Interviewer: What is the target?

Designer: A carrier domain-containing protein from Entotheonella, possibly just one domain of it.

Interviewer: The target sequence is MSNPFGTPEIKRALWHLIQQRTPSTWQLDELHHGLSLGEDGGLGLDSVAMVELFVACEDYFGLPFPVKMLEDSPPTVGQLIEHVQHYSSLPVR

The starting minibinder, 90 residues long, is SRIERMLRKIARSGGELTDEVIRELASFTPEERGEIAEQVFDEAKREYRRARREARRRGLSPADRRRLRRSILRAFGVAASIYIDYRRNA

Backbone model:
């Protein structure tokens, strides 16, 4: 019925991974798609924590999280979800 | 190649962007700088994973683990700086 990486499953996984690296405690329903990972008005991750999150995401989802995702600004929760969904709709490799 | 030589130069400087490295990066196209940044980032991820495995296997001291982690994350900072700063100025 649902694929293993539907939006709720992706968001829950991100929530677990993010919780290990944020200065504050977040509830799952507080991770709306517009919420930035960054420090200004967002989850409060600095560049070090964001890189550690990327490595954790690669290990968990089995897909690359390249530095170009930081091109203009820290990504939002929604952008991470879309990134995982994009790779889930393509053949592996 | 020019990119491979630049990557080795960045690695020899401990992952820091010296003034000399910054000047040389300006001679690359934005696309080439993006590739350099991605490869620096990928190498730092590999080193972080290797250090994490070694810490589990060998029982590295907390100080050793912190030092390895700082070195890897400095390289990440360099890669992000290359991508953000030089993409912005292209």

Where do they meet?

Designer: Binder helices 3 and 4 cover a largely helical patch of the target. It includes hydrophobic V48, M50, V51, F54, V55, P66, V67 and L70, along with acidic D46, E52, E58, D59 and E71. Every structure and outcome here comes from computation, with no experimental test behind it.

Interviewer: Each round alters the reference, the best design so far. What does K45S do, in helix 3?

Designer: It is predicted to bind far more weakly. Binder K45 lies against target V55 and E58, forms a salt bridge with E58 and hydrogen-bonds to the F65 backbone. The serine variant has no reliable docking arrangement, probably because serine lacks both the reach and the charge.

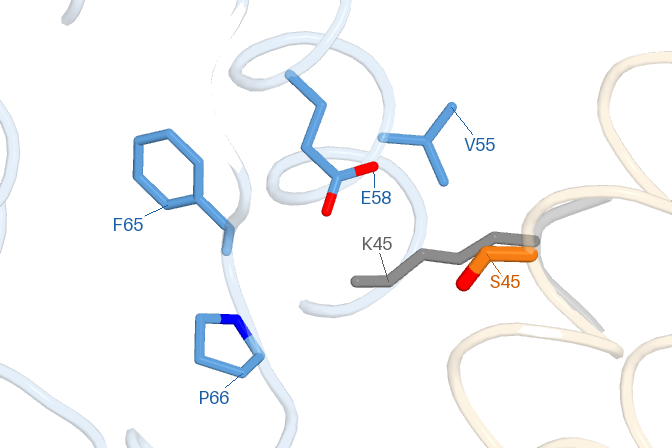
K45S overlaid on the earlier pose near target V55, E58 and F65, with the old side chain gray, the new one orange and target residues blue. Throughout, dashed lines are the polar contacts of just the one model drawn; only those that persist from model to model count as bonds in the text.

Interviewer: What about E38I/K45M/R49Q/A79V?

Designer: That is far inferior by the score, and its placement is uncertain. In the reference, binder E38 hydrogen-bonds to the target backbone at V67 and K68, R49 pairs with target E58 and D59, and A79 grazes V67. Neutralizing both K45 and R49 plausibly hurts, but the swaps cannot be judged separately.

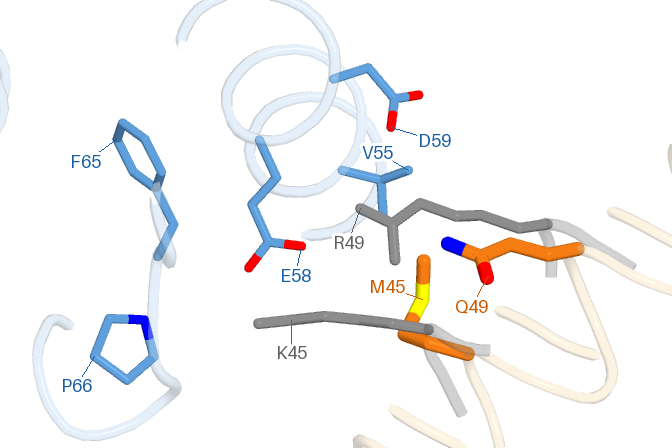
K45M and R49Q overlaid on the earlier pose, beside target V55, E58 and D59.

Interviewer: And Y48N, also in helix 3?

Designer: Expected affinity falls sharply. The binder's tyrosine rests on target V55, whereas the asparagine variant yields no trustworthy pose. A small polar group is probably a poor cover for that valine.

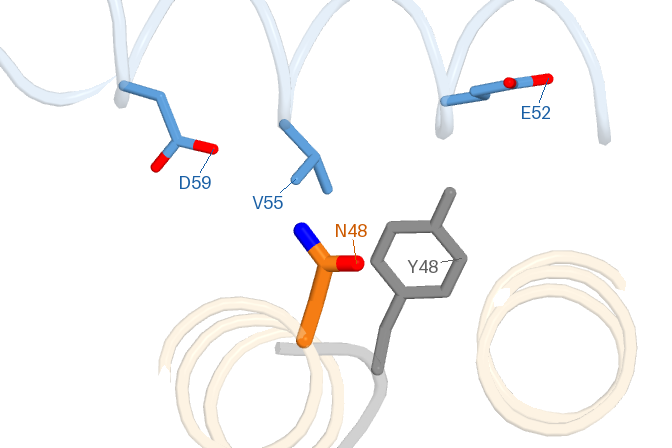
Y48N with target E52, V55 and D59.

Interviewer: How does F41M/K45V/R49S/Y83Q fare?

Designer: Much weaker binding is predicted, again without a dependable pose. Binder F41 normally sits against target F54, P66 and V67, and Y83 against V67, K68 and E71. Both rings go along with the charges at 45 and 49, so no single loss can take the blame.

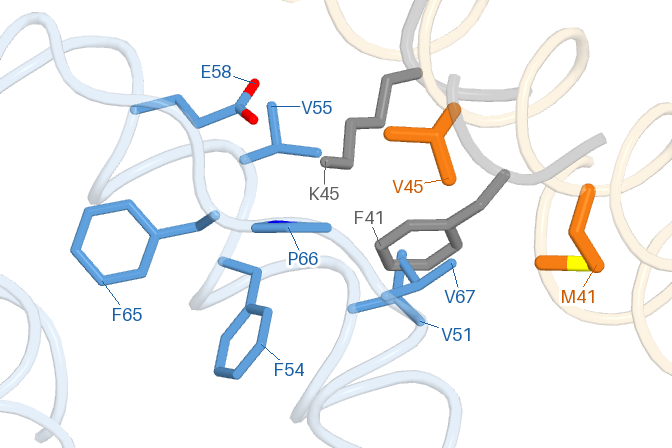
K45V and F41M near target F54, V55, E58, P66 and V67.

Interviewer: What happens with R69N, in helix 4?

Designer: The score is essentially unchanged, so the starting design remains the reference. The arginine's salt bridge to target E52 disappears, while the asparagine touches V48 and binder I72 meets V51. The bridge seems dispensable, or the new packing offsets it.

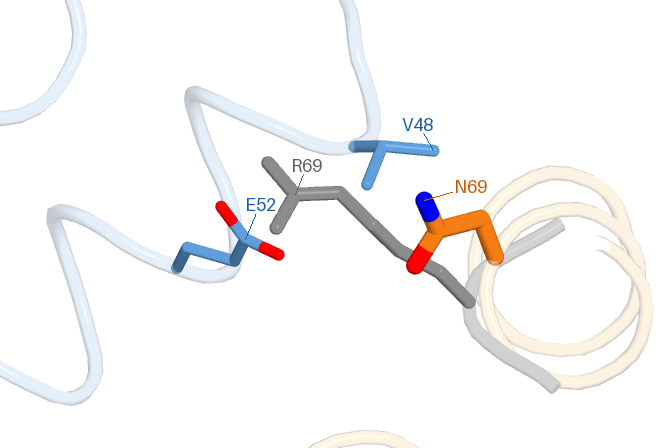
R69N near target V48 and E52, with the old binder overlaid on the new pose.

Interviewer: And L73H, a turn further along?

Designer: It is predicted to bind more tightly and becomes the reference. Leucine lay against target V48 and V51; histidine instead hydrogen-bonds to S47. Binder I72 now covers both valines and F76 reaches target M50, although R69 loses its bridge to E52. I infer that 73 can be polar while its neighbours do the hydrophobic packing.

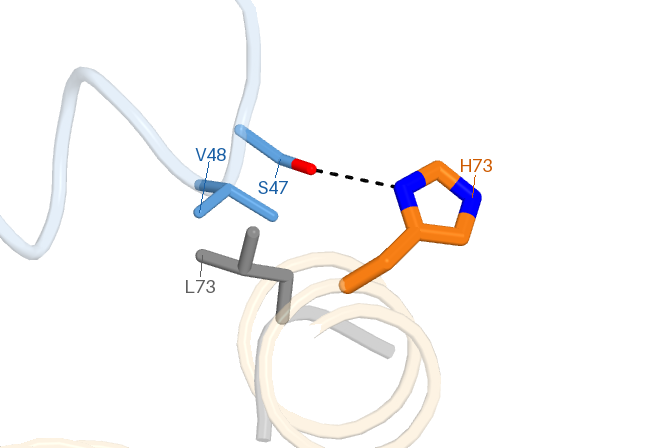
L73H beside target S47 and V48, with the old binder overlaid on the new pose.

Interviewer: What does A37F do in helix 3?

Designer: It is expected to reduce affinity greatly. Phenylalanine only brushes target V67, just as alanine does. Binder F41 gains contact with V51, but H73 loses its bond to S47. The bulk may shift the binder, though these contacts hardly explain so large a drop.

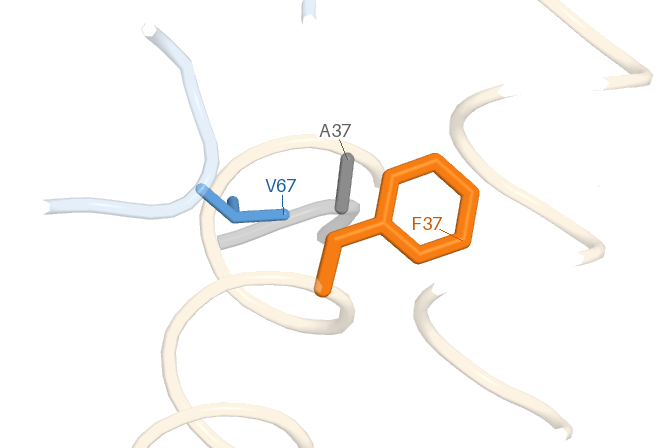
A37F next to target V67.

Interviewer: What about H73E?

Designer: This is superior by the score, and E73 is carried forward. The hydrogen bond to target S47 gives way to contact with V48. Glutamate also sits near the like-charged target D46, which would ordinarily be unfavorable. Its methylene groups against the valine may help, but the contacts leave the gain largely unexplained.

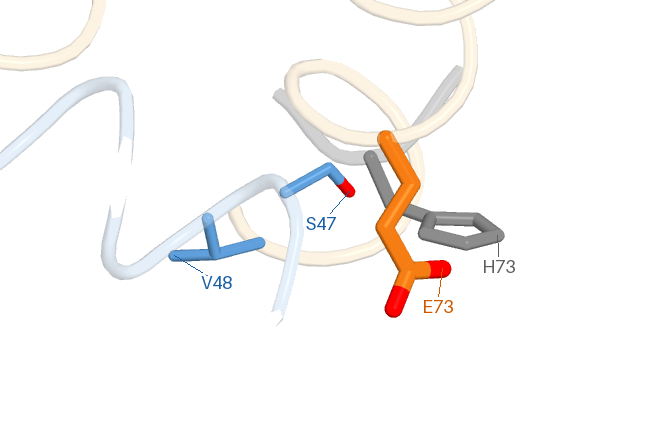
H73E with target S47 and V48.

Interviewer: How about R49Y/I72K/A79V/Y83E?

Designer: Predicted binding is far weaker, and the complex cannot be placed reliably. The set removes R49's salt bridges, puts a charge where I72 covers target V48 and V51, enlarges A79 beside V67, and replaces Y83 with an acid near target E71. Any of these could contribute.

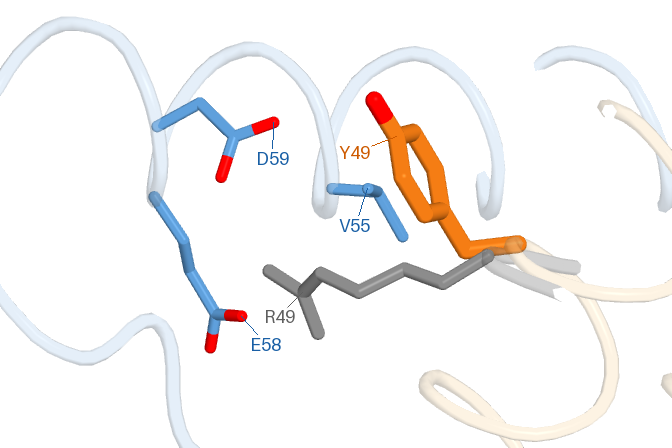
R49Y near target V55, E58 and D59.

Interviewer: And E73D?

Designer: It is inferior by the score, so glutamate stays. Aspartate, one methylene shorter, leaves target V48 and only skims S47. Binder E38, F41 and I72 pick up contacts, but Y83 comes away from target V67 and K68. With the same charge on both acids, reach may be what matters.

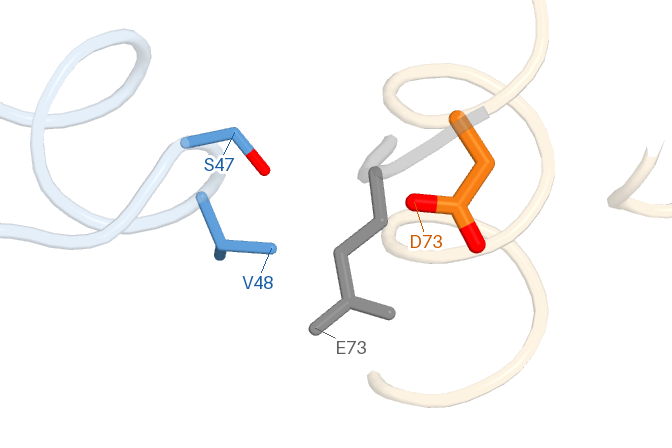
E73D with target S47 and V48.

Interviewer: What does the neighbouring swap I72E do?

Designer: A large loss of affinity is predicted. Isoleucine covers target V48 and V51, while glutamate keeps only V48 and approaches the negative E52. Lost packing and repulsion probably add up.

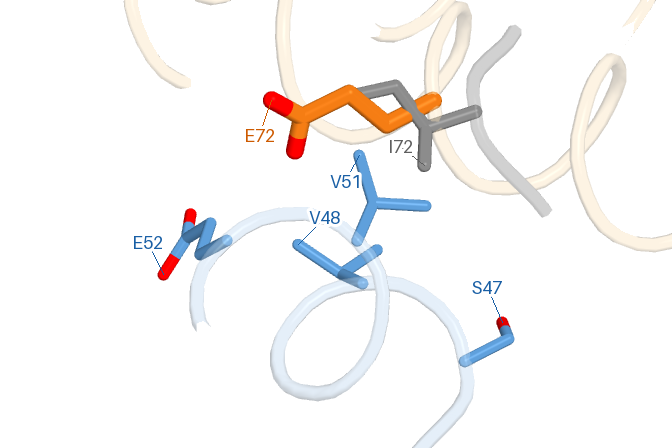
I72E among target S47, V48, V51 and E52.

Interviewer: How does R2K/E38Q/F76Y/I84Q come out?

Designer: It is expected to enhance affinity, and all four swaps enter the reference. Binder position 2, in helix 1, has no lasting target contact either way. Q38 keeps the glutamate's packing on target P66 and V67 and its bond to the V67 backbone. Y76, like the phenylalanine, touches S47, M50, V51 and L70. The clearest change is at 84: isoleucine scarcely reaches target E71, whereas glutamine lies against it and hydrogen-bonds to the L70 backbone. That is a plausible contributor, but no variant isolates it.

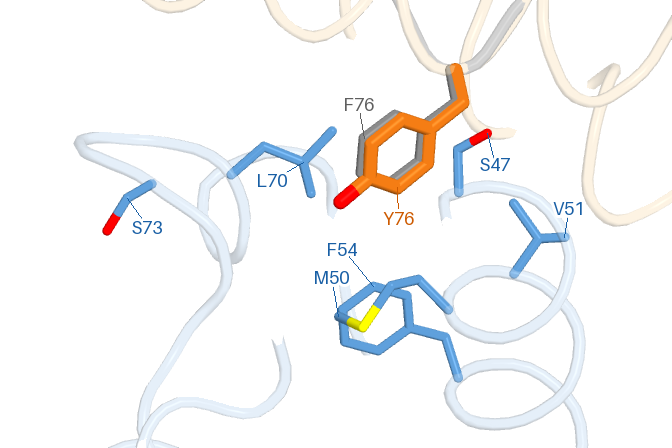
F76Y near target S47, M50, V51 and L70.

Interviewer: What about Y48T?

Designer: Weaker binding is predicted, so tyrosine stays. Threonine still touches target E52 and V55, as tyrosine does in this reference, but binder R87 loses its packing against E71. Together with Y48N, this suggests that the position benefits from a broad side chain.

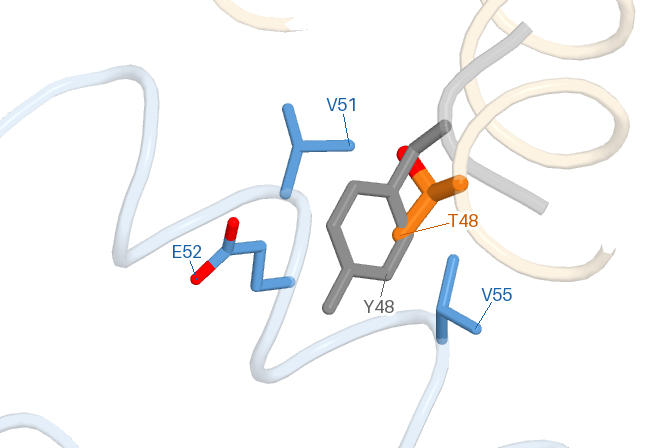
Y48T with target V51, E52 and V55.

Interviewer: And Q39R, in helix 3?

Designer: It scores about level with the reference and is not kept. Neither side chain holds a contact with the target, so the added charge apparently finds no partner.

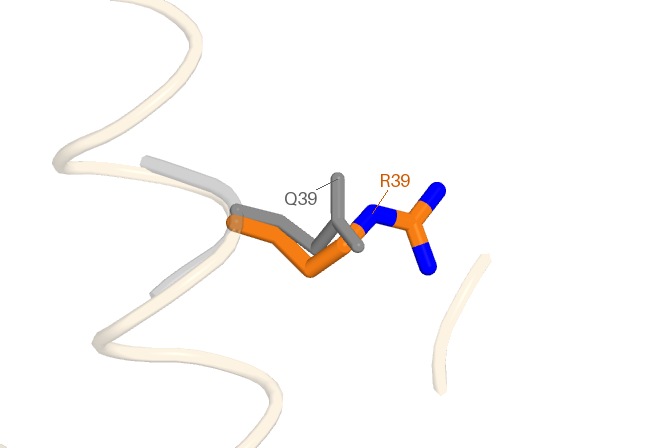
Q39R, with no target residue close enough to draw.

Interviewer: What happens with I72R?

Designer: This is expected to reduce affinity. Arginine keeps target V48 and forms a salt bridge with E52, but gives up V51, and binder A80 loses touch with target L70. The drop is smaller than with glutamate, as the charges would suggest. Both swaps lose V51, so covering it seems worth more than the bridge.

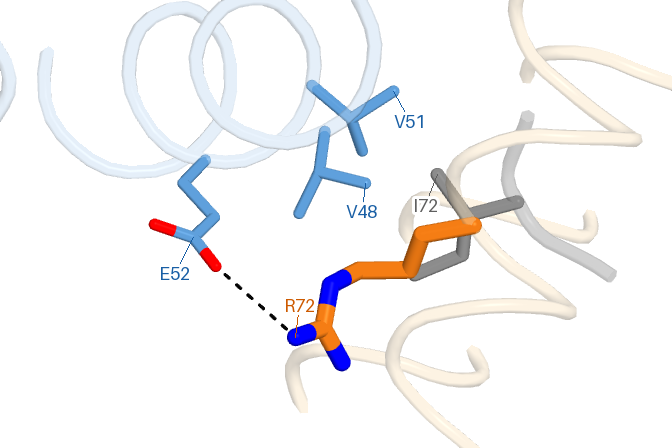
I72R beside target V48, V51 and E52.

Interviewer: And L68Y, in helix 4?

Designer: Predicted affinity stays about the same, and the reference stands. Neither leucine nor tyrosine engages the target steadily, which probably explains the indifference.

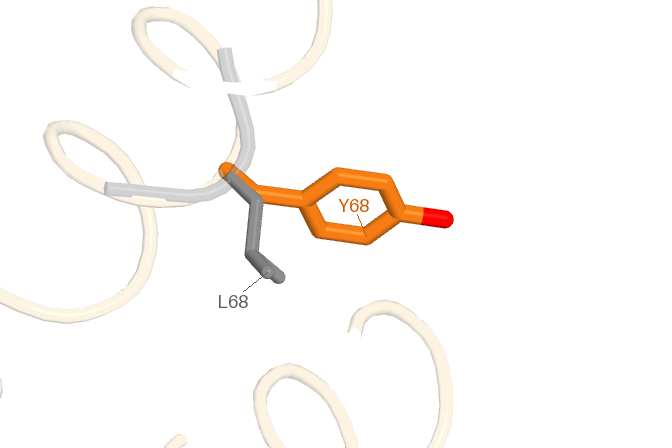
L68Y, with no target residue within drawing range.

Interviewer: How does Y48F/R49I/A79Q/Q84R do?

Designer: By the score it is greatly inferior, with no credible docked arrangement. It removes Y48's hydroxyl, R49's charge beside target E58 and D59, and the glutamine that bonds to the L70 backbone, while enlarging A79 near V67. Every set that replaces R49 fares badly, but none changes it alone.

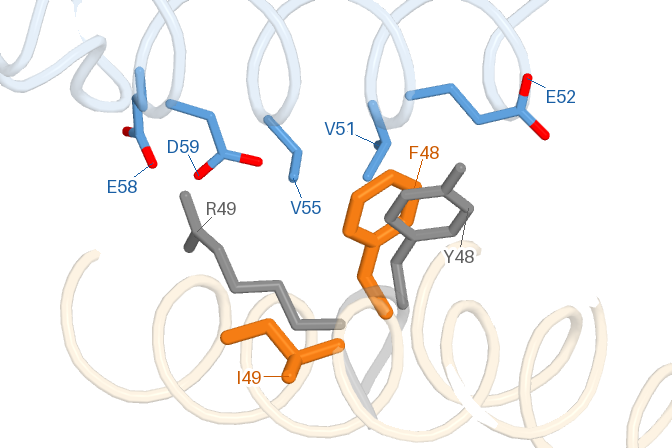
Y48F and R49I overlaid on the earlier pose, near target E52, V55, E58 and D59.

Interviewer: Which design is best overall?

Designer: The one carrying R2K/E38Q/L73E/F76Y/I84Q, with position 73 reached by way of histidine. It is far superior to the start by the score, and its interface is modelled with confidence.

Its sequence is SKIERMLRKIARSGGELTDEVIRELASFTPEERGEIAQQVFDEAKREYRRARREARRRGLSPADRRRLRRSIERAYGVAASIYQDYRRNA

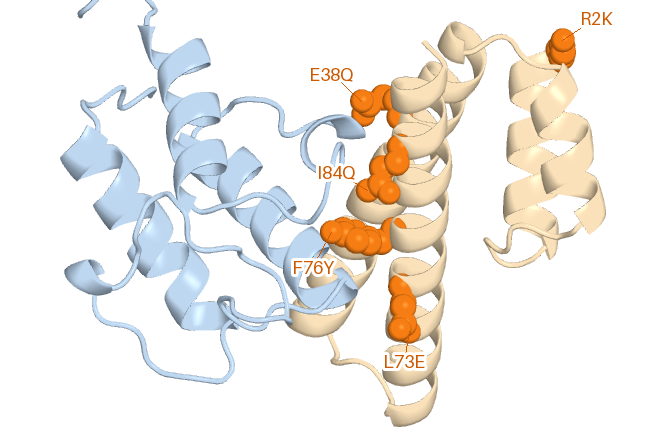
The final complex, with the target pale blue, the binder pale orange and side chains that differ from the start as orange spheres.

Interviewer: So what does this target want from a binder?

Designer: The predictions favor hydrophobic cover for its nonpolar patch, bordered by long basic side chains. On binder helix 3, F41 meets target F54, P66, V67 and L70, the broad Y48 covers V55, and Q38 bonds to the V67 backbone. Binder K45, R49 and R52 pair with target E58 or D59, and of these K45 has the most direct support.

On helix 4, they favor hydrophobic I72 over target V48 and V51, and glutamate at 73 ahead of leucine, histidine or aspartate. Binder Y76 covers target M50, V51 and L70, while Y83, Q84 and R87 gather around E71. Binder R69 ends up paired with target D46, though replacing it earlier makes little difference.

They disfavor serine at 45, small polar residues at 48, either charge at 72 and a bulky ring at 37. The swaps at 39 and 68, off the interface, offer no predicted gain.